Biochemist: Which surface of the target does the binder cover?

Structural biologist: A helical stretch and the neighboring loop and strand of an EthD domain-containing protein from Leotiomycetes. The minibinder, 93 residues long, lays its first and third helices against them. All the structures and binding outcomes we discuss are computed, not measured.

Biochemist: The target sequence is: MPALITLLYPAVEFDLDYYLNSHMKLVQEKWGKSGLRSWSVTKLDPSSGNIAQCSLVWDSVEAFQNAVTSEVGASVMADIANYTKGKPSTIVGEIVGTS

The starting binder, our first reference, is: SNELFQKLLNVIQSFYTTDEDDKEELKKIYKDAKEAYKEFKKELEELKKNPDDEETKKIIKRYKYIIRLLEKMIPRLKRLIDDADHHHHHHHH

This is the structural model for those sequences.
């Protein structure tokens, strides 16, 4: 079952240019062969409490869990401090239907 | 279990996003990290009772890495909590 991982970044300091041009390139480099299928980044209206959303499609929930807990993933996690001071909310789900 | 991995993910994300001056949040992360550590160690010992299965071997390897990660994170959190005490009294925001 493909998985959708949704990260919601709170409306605090958030460097969107760094996120797109550096962080997501690191994500692709480190996780691109570990089951990450695609990603999209959405700029949100801050009135919702969040300023940005990242949607990640993975081969499975297990592929995501393995990647995020691997030594390869440590550098991706350590990079968070370079673009935000907020803790993202992470929602993990299985994709059960598409068009 | 998925619940244990969700707890771990929350600990990891909190660890990398927390303000080093936020002593109360650091203490919460420290407590949660120690709880996750105990749970992963307990599950690892159960998994080791039947190590012959290839899927079980893969899970054991992953749990050993997670345990090593937590063993590094926990003393780092303790140091940050101790540093937050000193910096909080003297530090200008």
């Amino acid at each position: 079952m493909p998985a959708l991982i949704t990260l919601l970044y709170p409306a605090v300091e958030f460097d969107l240019d760094y996120y797109l041009n550096s962080h997501m390139k690191l994500v692709q480099e480190k996780w691109g062969k570990s089951g990450l299928r695609s990603w999209s980044v959405t700029k949100l209206d801050p009135s919702s409490g969040n300023i940005a959303q990242c949607s990640l499609v993975w081969d499975s929930v297990e592929a995501f869990q393995n990647a995020v807990t691997s030594e390869v993933g440590a550098s991706v996690m350590a990079d968070i401090a370079n673009y935000t001071k907020g803790k993202p909310s992470t929602i993990v789900g299985e994709i059960v239907g598409t068009s | 279990s998925n619940e244990l991995f969700q707890k771990l993910l929350n600990v990891i994300q909190s660890f990398y996003t927390t303000d080093e001056d936020d002593k109360e949040e650091l203490k919460k992360i420290y407590k949660d990290a120690k709880e996750a550590y105990k749970e992963f160690k307990k599950e690892l010992e159960e998994l080791k009772k039947n190590p012959d299965d290839e899927e079980t071997k893969k899970i054991i390897k992953r749990y050993k890495y997670i345990i090593r990660l937590l063993e590094k994170m926990i003393p780092r959190l303790k140091r940050l909590i101790d540093d937050a005490d000193h910096h909080h009294h003297h530090h200008h925001h």

Binder Tyr65, in helix 3, lies against target Thr69, Ser70 and Glu71, hydrogen-bonding to the backbone of the latter two. Does p.Tyr65Arg weaken the interaction?

Structural biologist: No, it is predicted to tighten, and this mutant becomes the reference. Arginine only grazes target Asn66 and Thr69, so its own contacts don't explain the gain. Binder Arg62 and Leu69 now rest on target Gln65 and Thr69, respectively; perhaps removing the ring lets the helix settle.

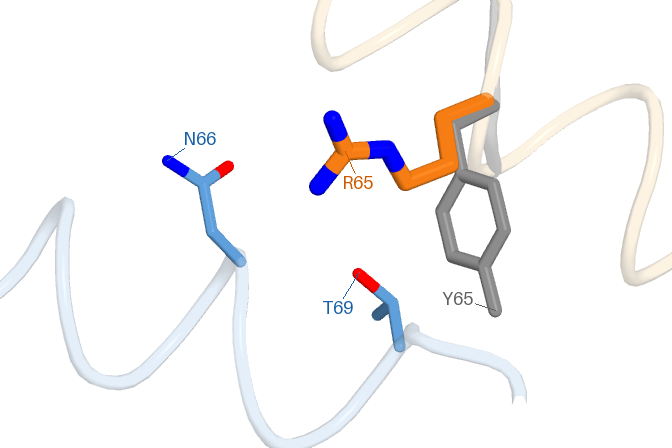
The p.Tyr65Arg site by target Asn66 and Thr69, with the old binder overlaid on the new pose, the old side chain gray, the new orange and target residues blue. Throughout, dashed lines are the polar contacts of just the one model drawn; some don't hold up in repeat predictions, and the text doesn't count them.

Biochemist: In helix 1, Phe5 sits against target Phe64, Gln65 and Val68, Gln6 brushes target Thr90 and Val92, and Ile12 meets target Met77. Would p.Phe5Ala, p.Gln6Lys and p.Ile12Leu together mature affinity?

Structural biologist: No, predicted affinity erodes sharply. Alanine loses target Val68, leucine shifts onto it, and lysine leans on target Thr90. Removing the ring probably leaves a hydrophobic gap, though the substitutions aren't separated.

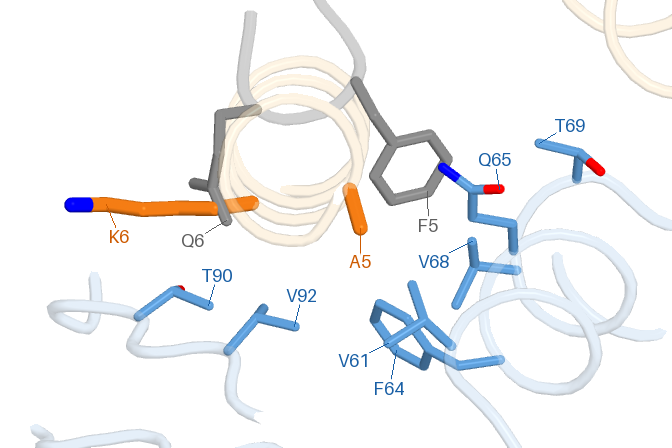
The p.Phe5Ala and p.Gln6Lys sites, with target Phe64, Gln65, Val68 and Thr90.

Biochemist: Binder Ser14 hydrogen-bonds to target Lys87. Would p.Ser14Gln make the binder better?

Structural biologist: Probably not; modelled binding looks unchanged. Glutamine hardly reaches that lysine, and binder Asn10 lets go of it, but binder Thr17 and Thr18 bond to it instead, which may compensate.

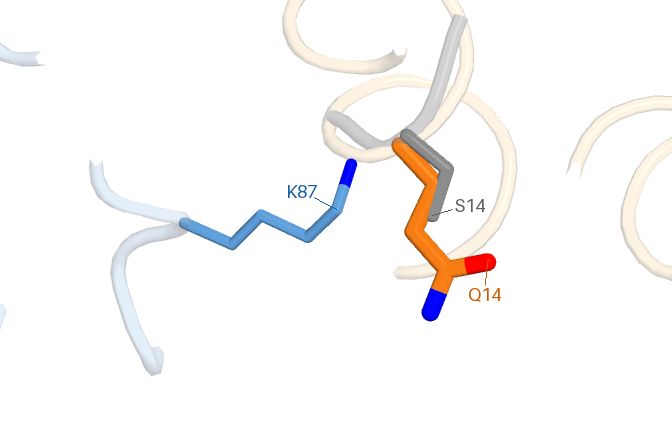
The p.Ser14Gln site beside target Lys87.

Biochemist: Back to binder Phe5, against target Phe64, Gln65 and Val68. Which way does p.Phe5Tyr move binding?

Structural biologist: Steeply downward, in the prediction. Tyrosine keeps only target Gln65, and binder Ile12 comes off target Met77. A hydroxyl is costly to bury without a partner, so it may push the ring off the hydrophobic patch.

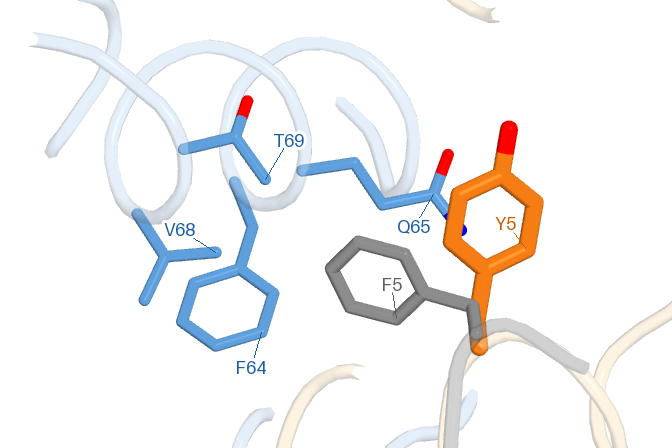
The p.Phe5Tyr site, with target Phe64, Gln65, Val68 and Thr69.

Biochemist: Binder Leu8 skims target Thr69, Leu9 nestles against target Phe64 and Thr90, and Arg62 bonds to target Gln65. Would you keep a mutant with p.Leu8Tyr, p.Leu9Ile and p.Arg62Tyr?

Structural biologist: Drop it; predicted binding suffers. The tyrosines lie on target Thr69 and Gln65, but the arginine's hydrogen bond is gone, and isoleucine trades leucine's partners for target Val68. Either loss could be responsible.

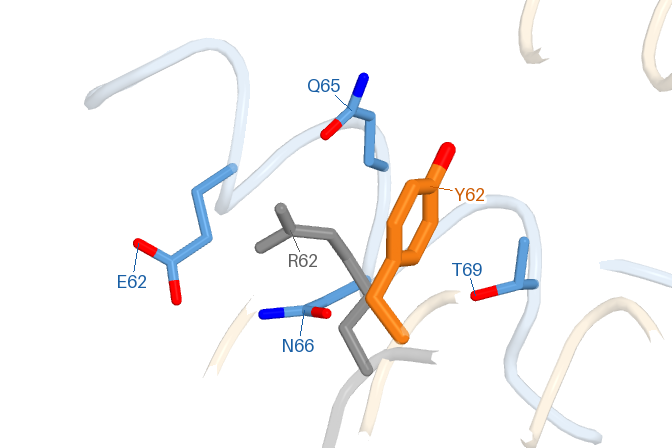
The p.Arg62Tyr site, with target Glu62, Gln65, Asn66 and Thr69.

Biochemist: Binder Gln13 rests on target Lys87 and hydrogen-bonds to target Thr90. Does p.Gln13Arg weaken the interaction?

Structural biologist: Yes, it is predicted to weaken greatly. Arginine keeps the hydrogen bond and reaches target Ile80 and Pro88, but binder Ile12 and Ser14 lose their partners. A bulky positive charge probably sits badly among apolar groups and near target Lys87.

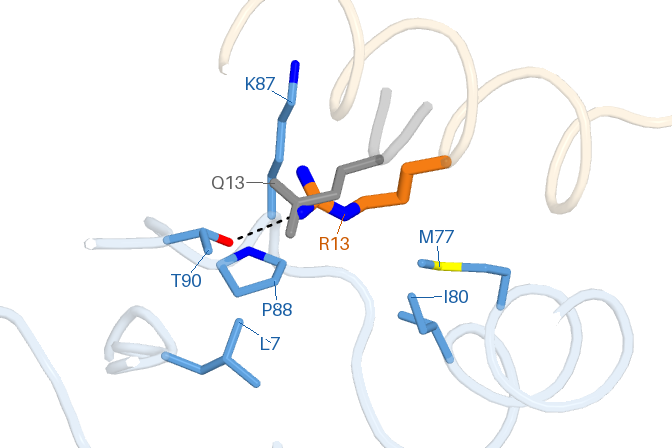
The p.Gln13Arg site, with target Ile80, Lys87, Pro88 and Thr90.

Biochemist: Binder Phe5 and Leu9 both touch target Phe64. Would p.Phe5Trp with p.Leu9Ala be affinity-maturing?

Structural biologist: No, computed affinity falls heavily. The binder's placement becomes too uncertain to read contacts from. A larger ring may be unable to replace a lost leucine, but that is conjecture.

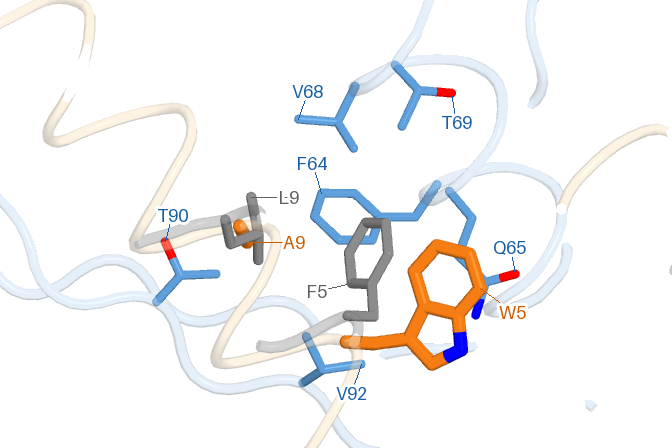
The p.Phe5Trp and p.Leu9Ala sites, with target Phe64, Gln65, Val68 and Thr90.

Biochemist: Binder Asn10 hydrogen-bonds to target Lys87, while Lys58, in helix 3, has no lasting partner. Would p.Asn10Asp with p.Lys58Arg make the binder better?

Structural biologist: Probably, yes; predicted binding improves, and both enter the reference. Aspartate forms a salt bridge with target Lys87, and arginine with target Glu62. Matching charges at both ends of the site plausibly helps, though I can't divide the credit.

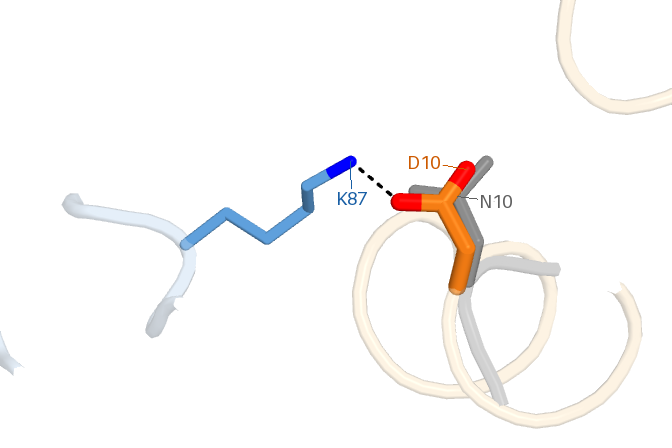
The p.Asn10Asp site beside target Lys87.

Biochemist: Binder Ile12 touches target Met77, Gln13 still meets target Lys87 and Thr90, and Arg68 has no stable contact. Where does binding go with p.Ile12Leu, p.Gln13Met and p.Arg68Lys?

Structural biologist: Upward, as modelled, so this is the new reference. Leucine keeps target Met77 and lysine stays free. Methionine gives up the hydrogen bond and lies against target Lys87 and Pro88, while binder Arg65 gains a bond to target Thr69. A flexible, uncharged chain may suit the loop, although no mutant isolates it.

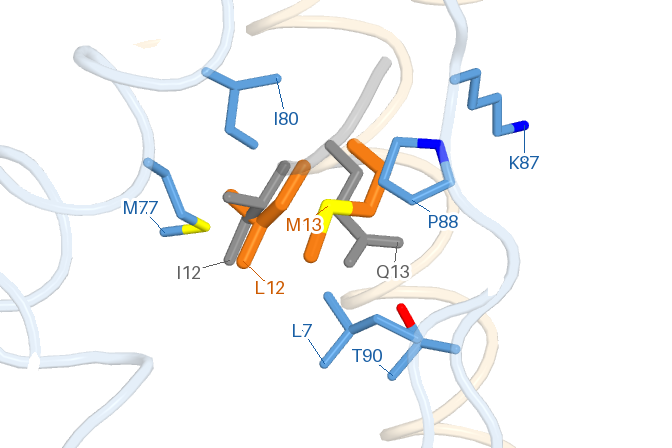
The p.Gln13Met and p.Ile12Leu sites, with target Met77, Lys87, Pro88 and Thr90.

Biochemist: Binder Leu12 now touches target Met77, and Arg58 pairs with target Glu62. Keep or drop p.Leu12Pro with p.Arg58Gln?

Structural biologist: Drop it; binding is expected to suffer badly. Proline makes no lasting contact, glutamine only brushes the glutamate, and binder Asp10 loses its salt bridge too. Proline lacks the backbone NH a helix needs, so I suspect it distorts helix 1.

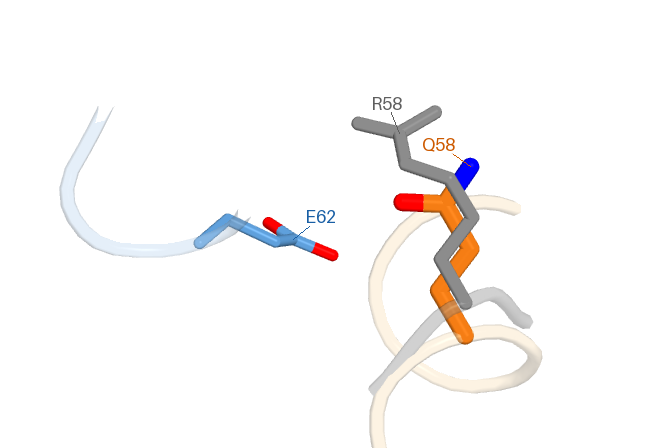
The p.Arg58Gln site beside target Glu62.

Biochemist: Binder Pro75 and His86, in helix 3, have no steady target partner. Do p.Pro75Ala and p.His86Ile weaken the interaction?

Structural biologist: No, the predicted interaction is essentially unaffected. Neither replacement engages the target, and binder Leu12 slips off target Met77 at no evident cost.

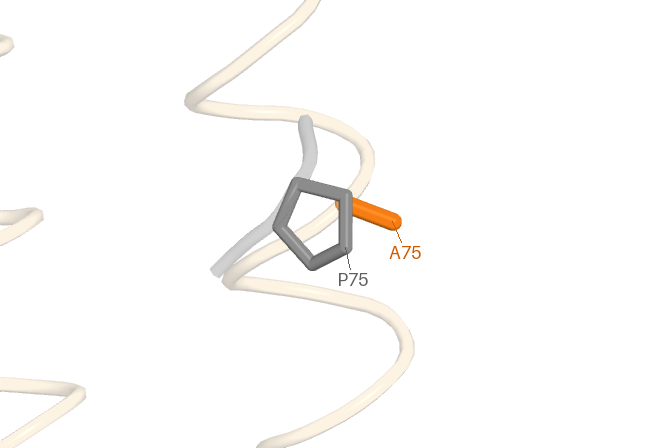
The p.Pro75Ala site, with no target residue close enough to draw.

Biochemist: Binder Glu46, in helix 2, also has no partner. Would p.Glu46Arg mature affinity?

Structural biologist: No, computed affinity stays flat. The reversed charge is probably too far from the target to matter.

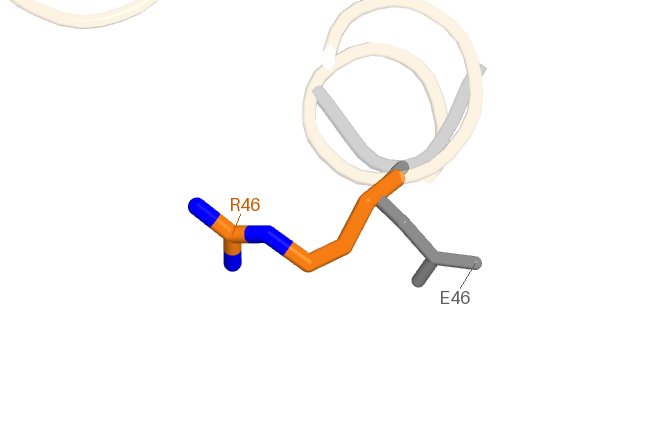
The p.Glu46Arg site, with no target residue within drawing range.

Biochemist: Would p.Glu54Asp with p.Arg79Glu improve the binder? Neither helix 3 position holds a target contact.

Structural biologist: Probably not; the prediction looks unchanged. Both new side chains also stay clear of the target.

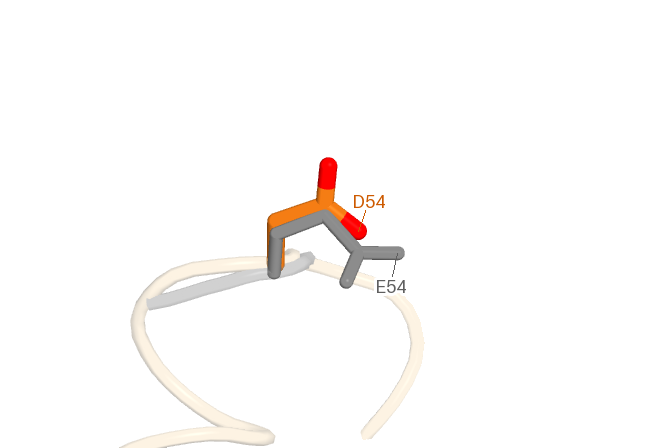
The p.Glu54Asp site, without any target residue near enough to show.

Biochemist: Binder Phe5 now covers target Gln65, Val68 and Thr69, Leu9 meets target Phe64 and Val68, and Arg58 pairs with target Glu62. Which direction does binding take with p.Phe5Ser, p.Leu9Glu and p.Arg58Asp?

Structural biologist: Far downward, by prediction. Serine hydrogen-bonds to target Gln65, glutamate lies against target Phe64 and Val92, and aspartate scarcely meets the like-charged target Glu62. Putting polar and charged groups on the hydrophobic patch is the likeliest cost.

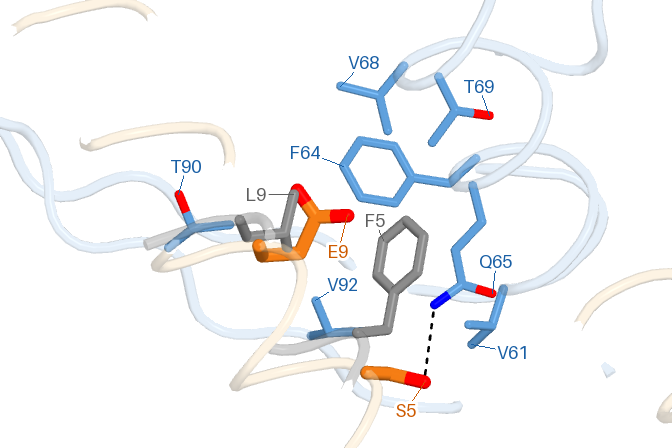
The p.Leu9Glu and p.Phe5Ser sites, with target Phe64, Gln65, Val68 and Val92.

Biochemist: Binder Asp10 pairs with target Lys87, Met13 rests on target Lys87 and Pro88, and Arg65 bonds to target Asn66 and Thr69. Would you keep p.Asp10Tyr, p.Met13His and p.Arg65Thr together?

Structural biologist: Drop them; modelled binding suffers severely. Tyrosine merely leans on the lysine, histidine meets target Met77 and Pro88, and threonine hardly reaches target Thr69. Binder Glu25 picks up a salt bridge to target Lys87, apparently too little to offset the combined losses.

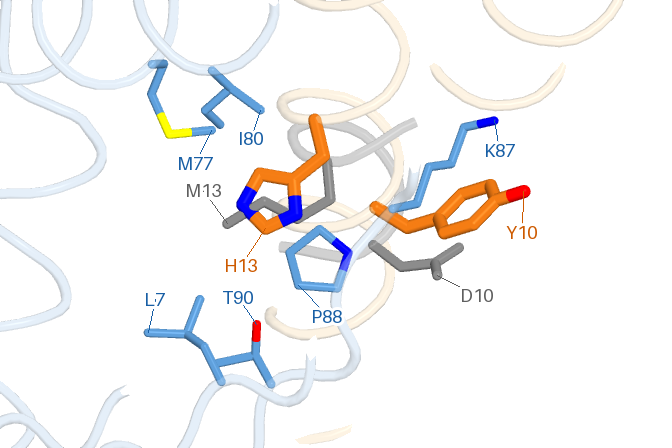
The p.Met13His and p.Asp10Tyr sites, with target Met77, Lys87 and Pro88.

Biochemist: Binder Lys42, in helix 2, and Asn50, in a loop, make no lasting target contact. Do p.Lys42Ala and p.Asn50Gly weaken the interaction?

Structural biologist: No, it is predicted to stay much the same, presumably because both positions remain outside the interface.

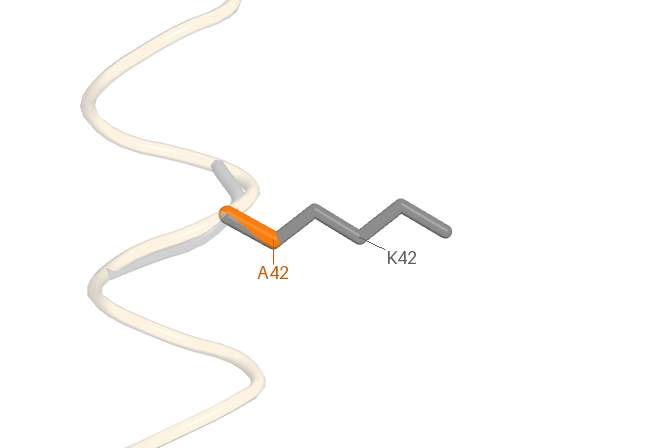
The p.Lys42Ala site, with no target residue nearby to draw.

Biochemist: Binder Tyr16 lies on target Met77 and Ala78, while His92, in the tail, is free. Would p.Tyr16Glu with p.His92Asn be affinity-maturing?

Structural biologist: No, expected affinity stays level. Glutamate touches target Met77 and Ile80, and asparagine finds no partner. Perhaps position 16 is exposed enough for the charge to stay in water.

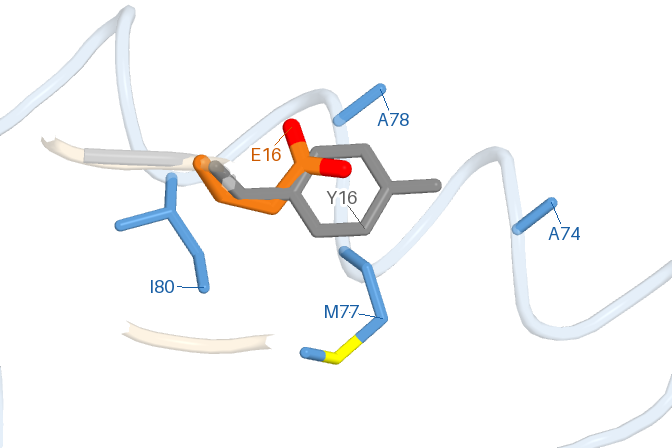
The p.Tyr16Glu site, with target Ala74, Met77, Ala78 and Ile80.

Biochemist: Binder Arg58 pairs with target Glu62, and Arg65 bonds to target Asn66 and Thr69. Would p.Arg58Glu with p.Arg65Gln make a better binder?

Structural biologist: Probably not; predicted binding looks about the same. Both binder Arg58 and Arg62 lose their salt bridges to target Glu62, but glutamine hydrogen-bonds to target Asn66 and Thr69 and lies against target Ser70. Either those bridges contribute little or glutamine makes up for them.

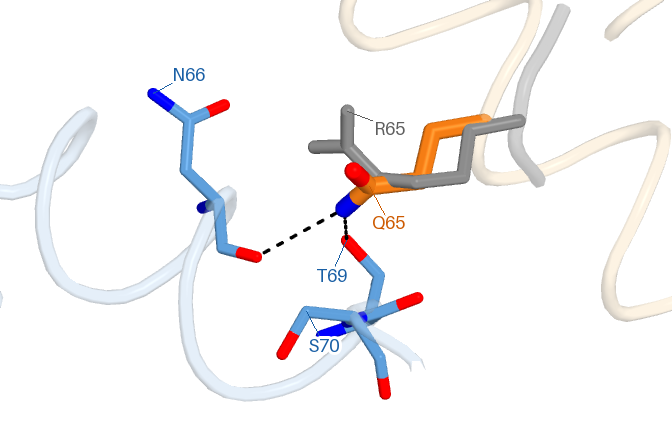
The p.Arg65Gln site, with target Asn66, Thr69 and Ser70.

Biochemist: Binder Phe5 covers target Gln65, Val68 and Thr69. Which way does p.Phe5Leu shift binding?

Structural biologist: Downward, in the model. Leucine keeps target Gln65 and touches target Val92, but leaves the other two. Hydrophobicity alone seems insufficient; the ring's shape probably matters.

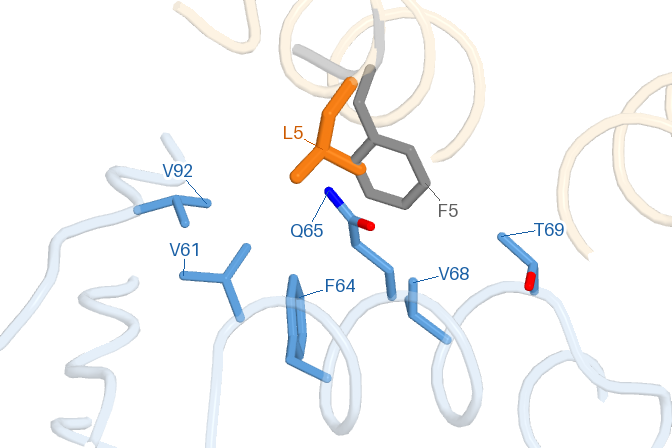
The p.Phe5Leu site, with target Gln65, Val68, Thr69 and Val92.

Biochemist: Which design comes out best overall?

Structural biologist: The reference carrying p.Asn10Asp, p.Ile12Leu, p.Gln13Met, p.Lys58Arg, p.Tyr65Arg and p.Arg68Lys. It is predicted to bind far better than the starting binder, with a confidently modelled interface.

Its sequence is: SNELFQKLLDVLMSFYTTDEDDKEELKKIYKDAKEAYKEFKKELEELKKNPDDEETKRIIKRYKRIIKLLEKMIPRLKRLIDDADHHHHHHHH

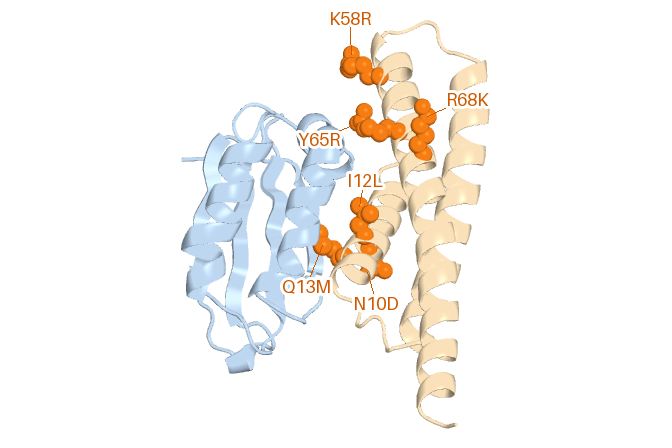
The whole final complex, with the target pale blue, the binder pale orange and side chains that differ from the start as orange spheres.

Biochemist: So what does this target want from a binder?

Structural biologist: The predictions favor phenylalanine at binder position 5 and leucine at 9, covering the patch around target Phe64 and Val68. Every mutant altering either fares worse, though only position 5 is changed alone. At the target's Lys87 and Pro88 loop, they favor aspartate at binder position 10 and methionine at 13, each introduced alongside other substitutions.

On helix 3, they favor long polar side chains facing target Gln65, Asn66 and Thr69: arginine at binder position 62, and arginine over tyrosine at 65, where glutamine also appears workable. The salt bridge from binder Arg58 to target Glu62 seems replaceable, binder positions 14 and 16 tolerate the changes tried, and substitutions confined to positions away from the interface make little difference.

The predictions argue against a smaller or more polar residue at binder position 5, arginine at 13 and, less certainly, a charge at 9 or a proline within helix 1.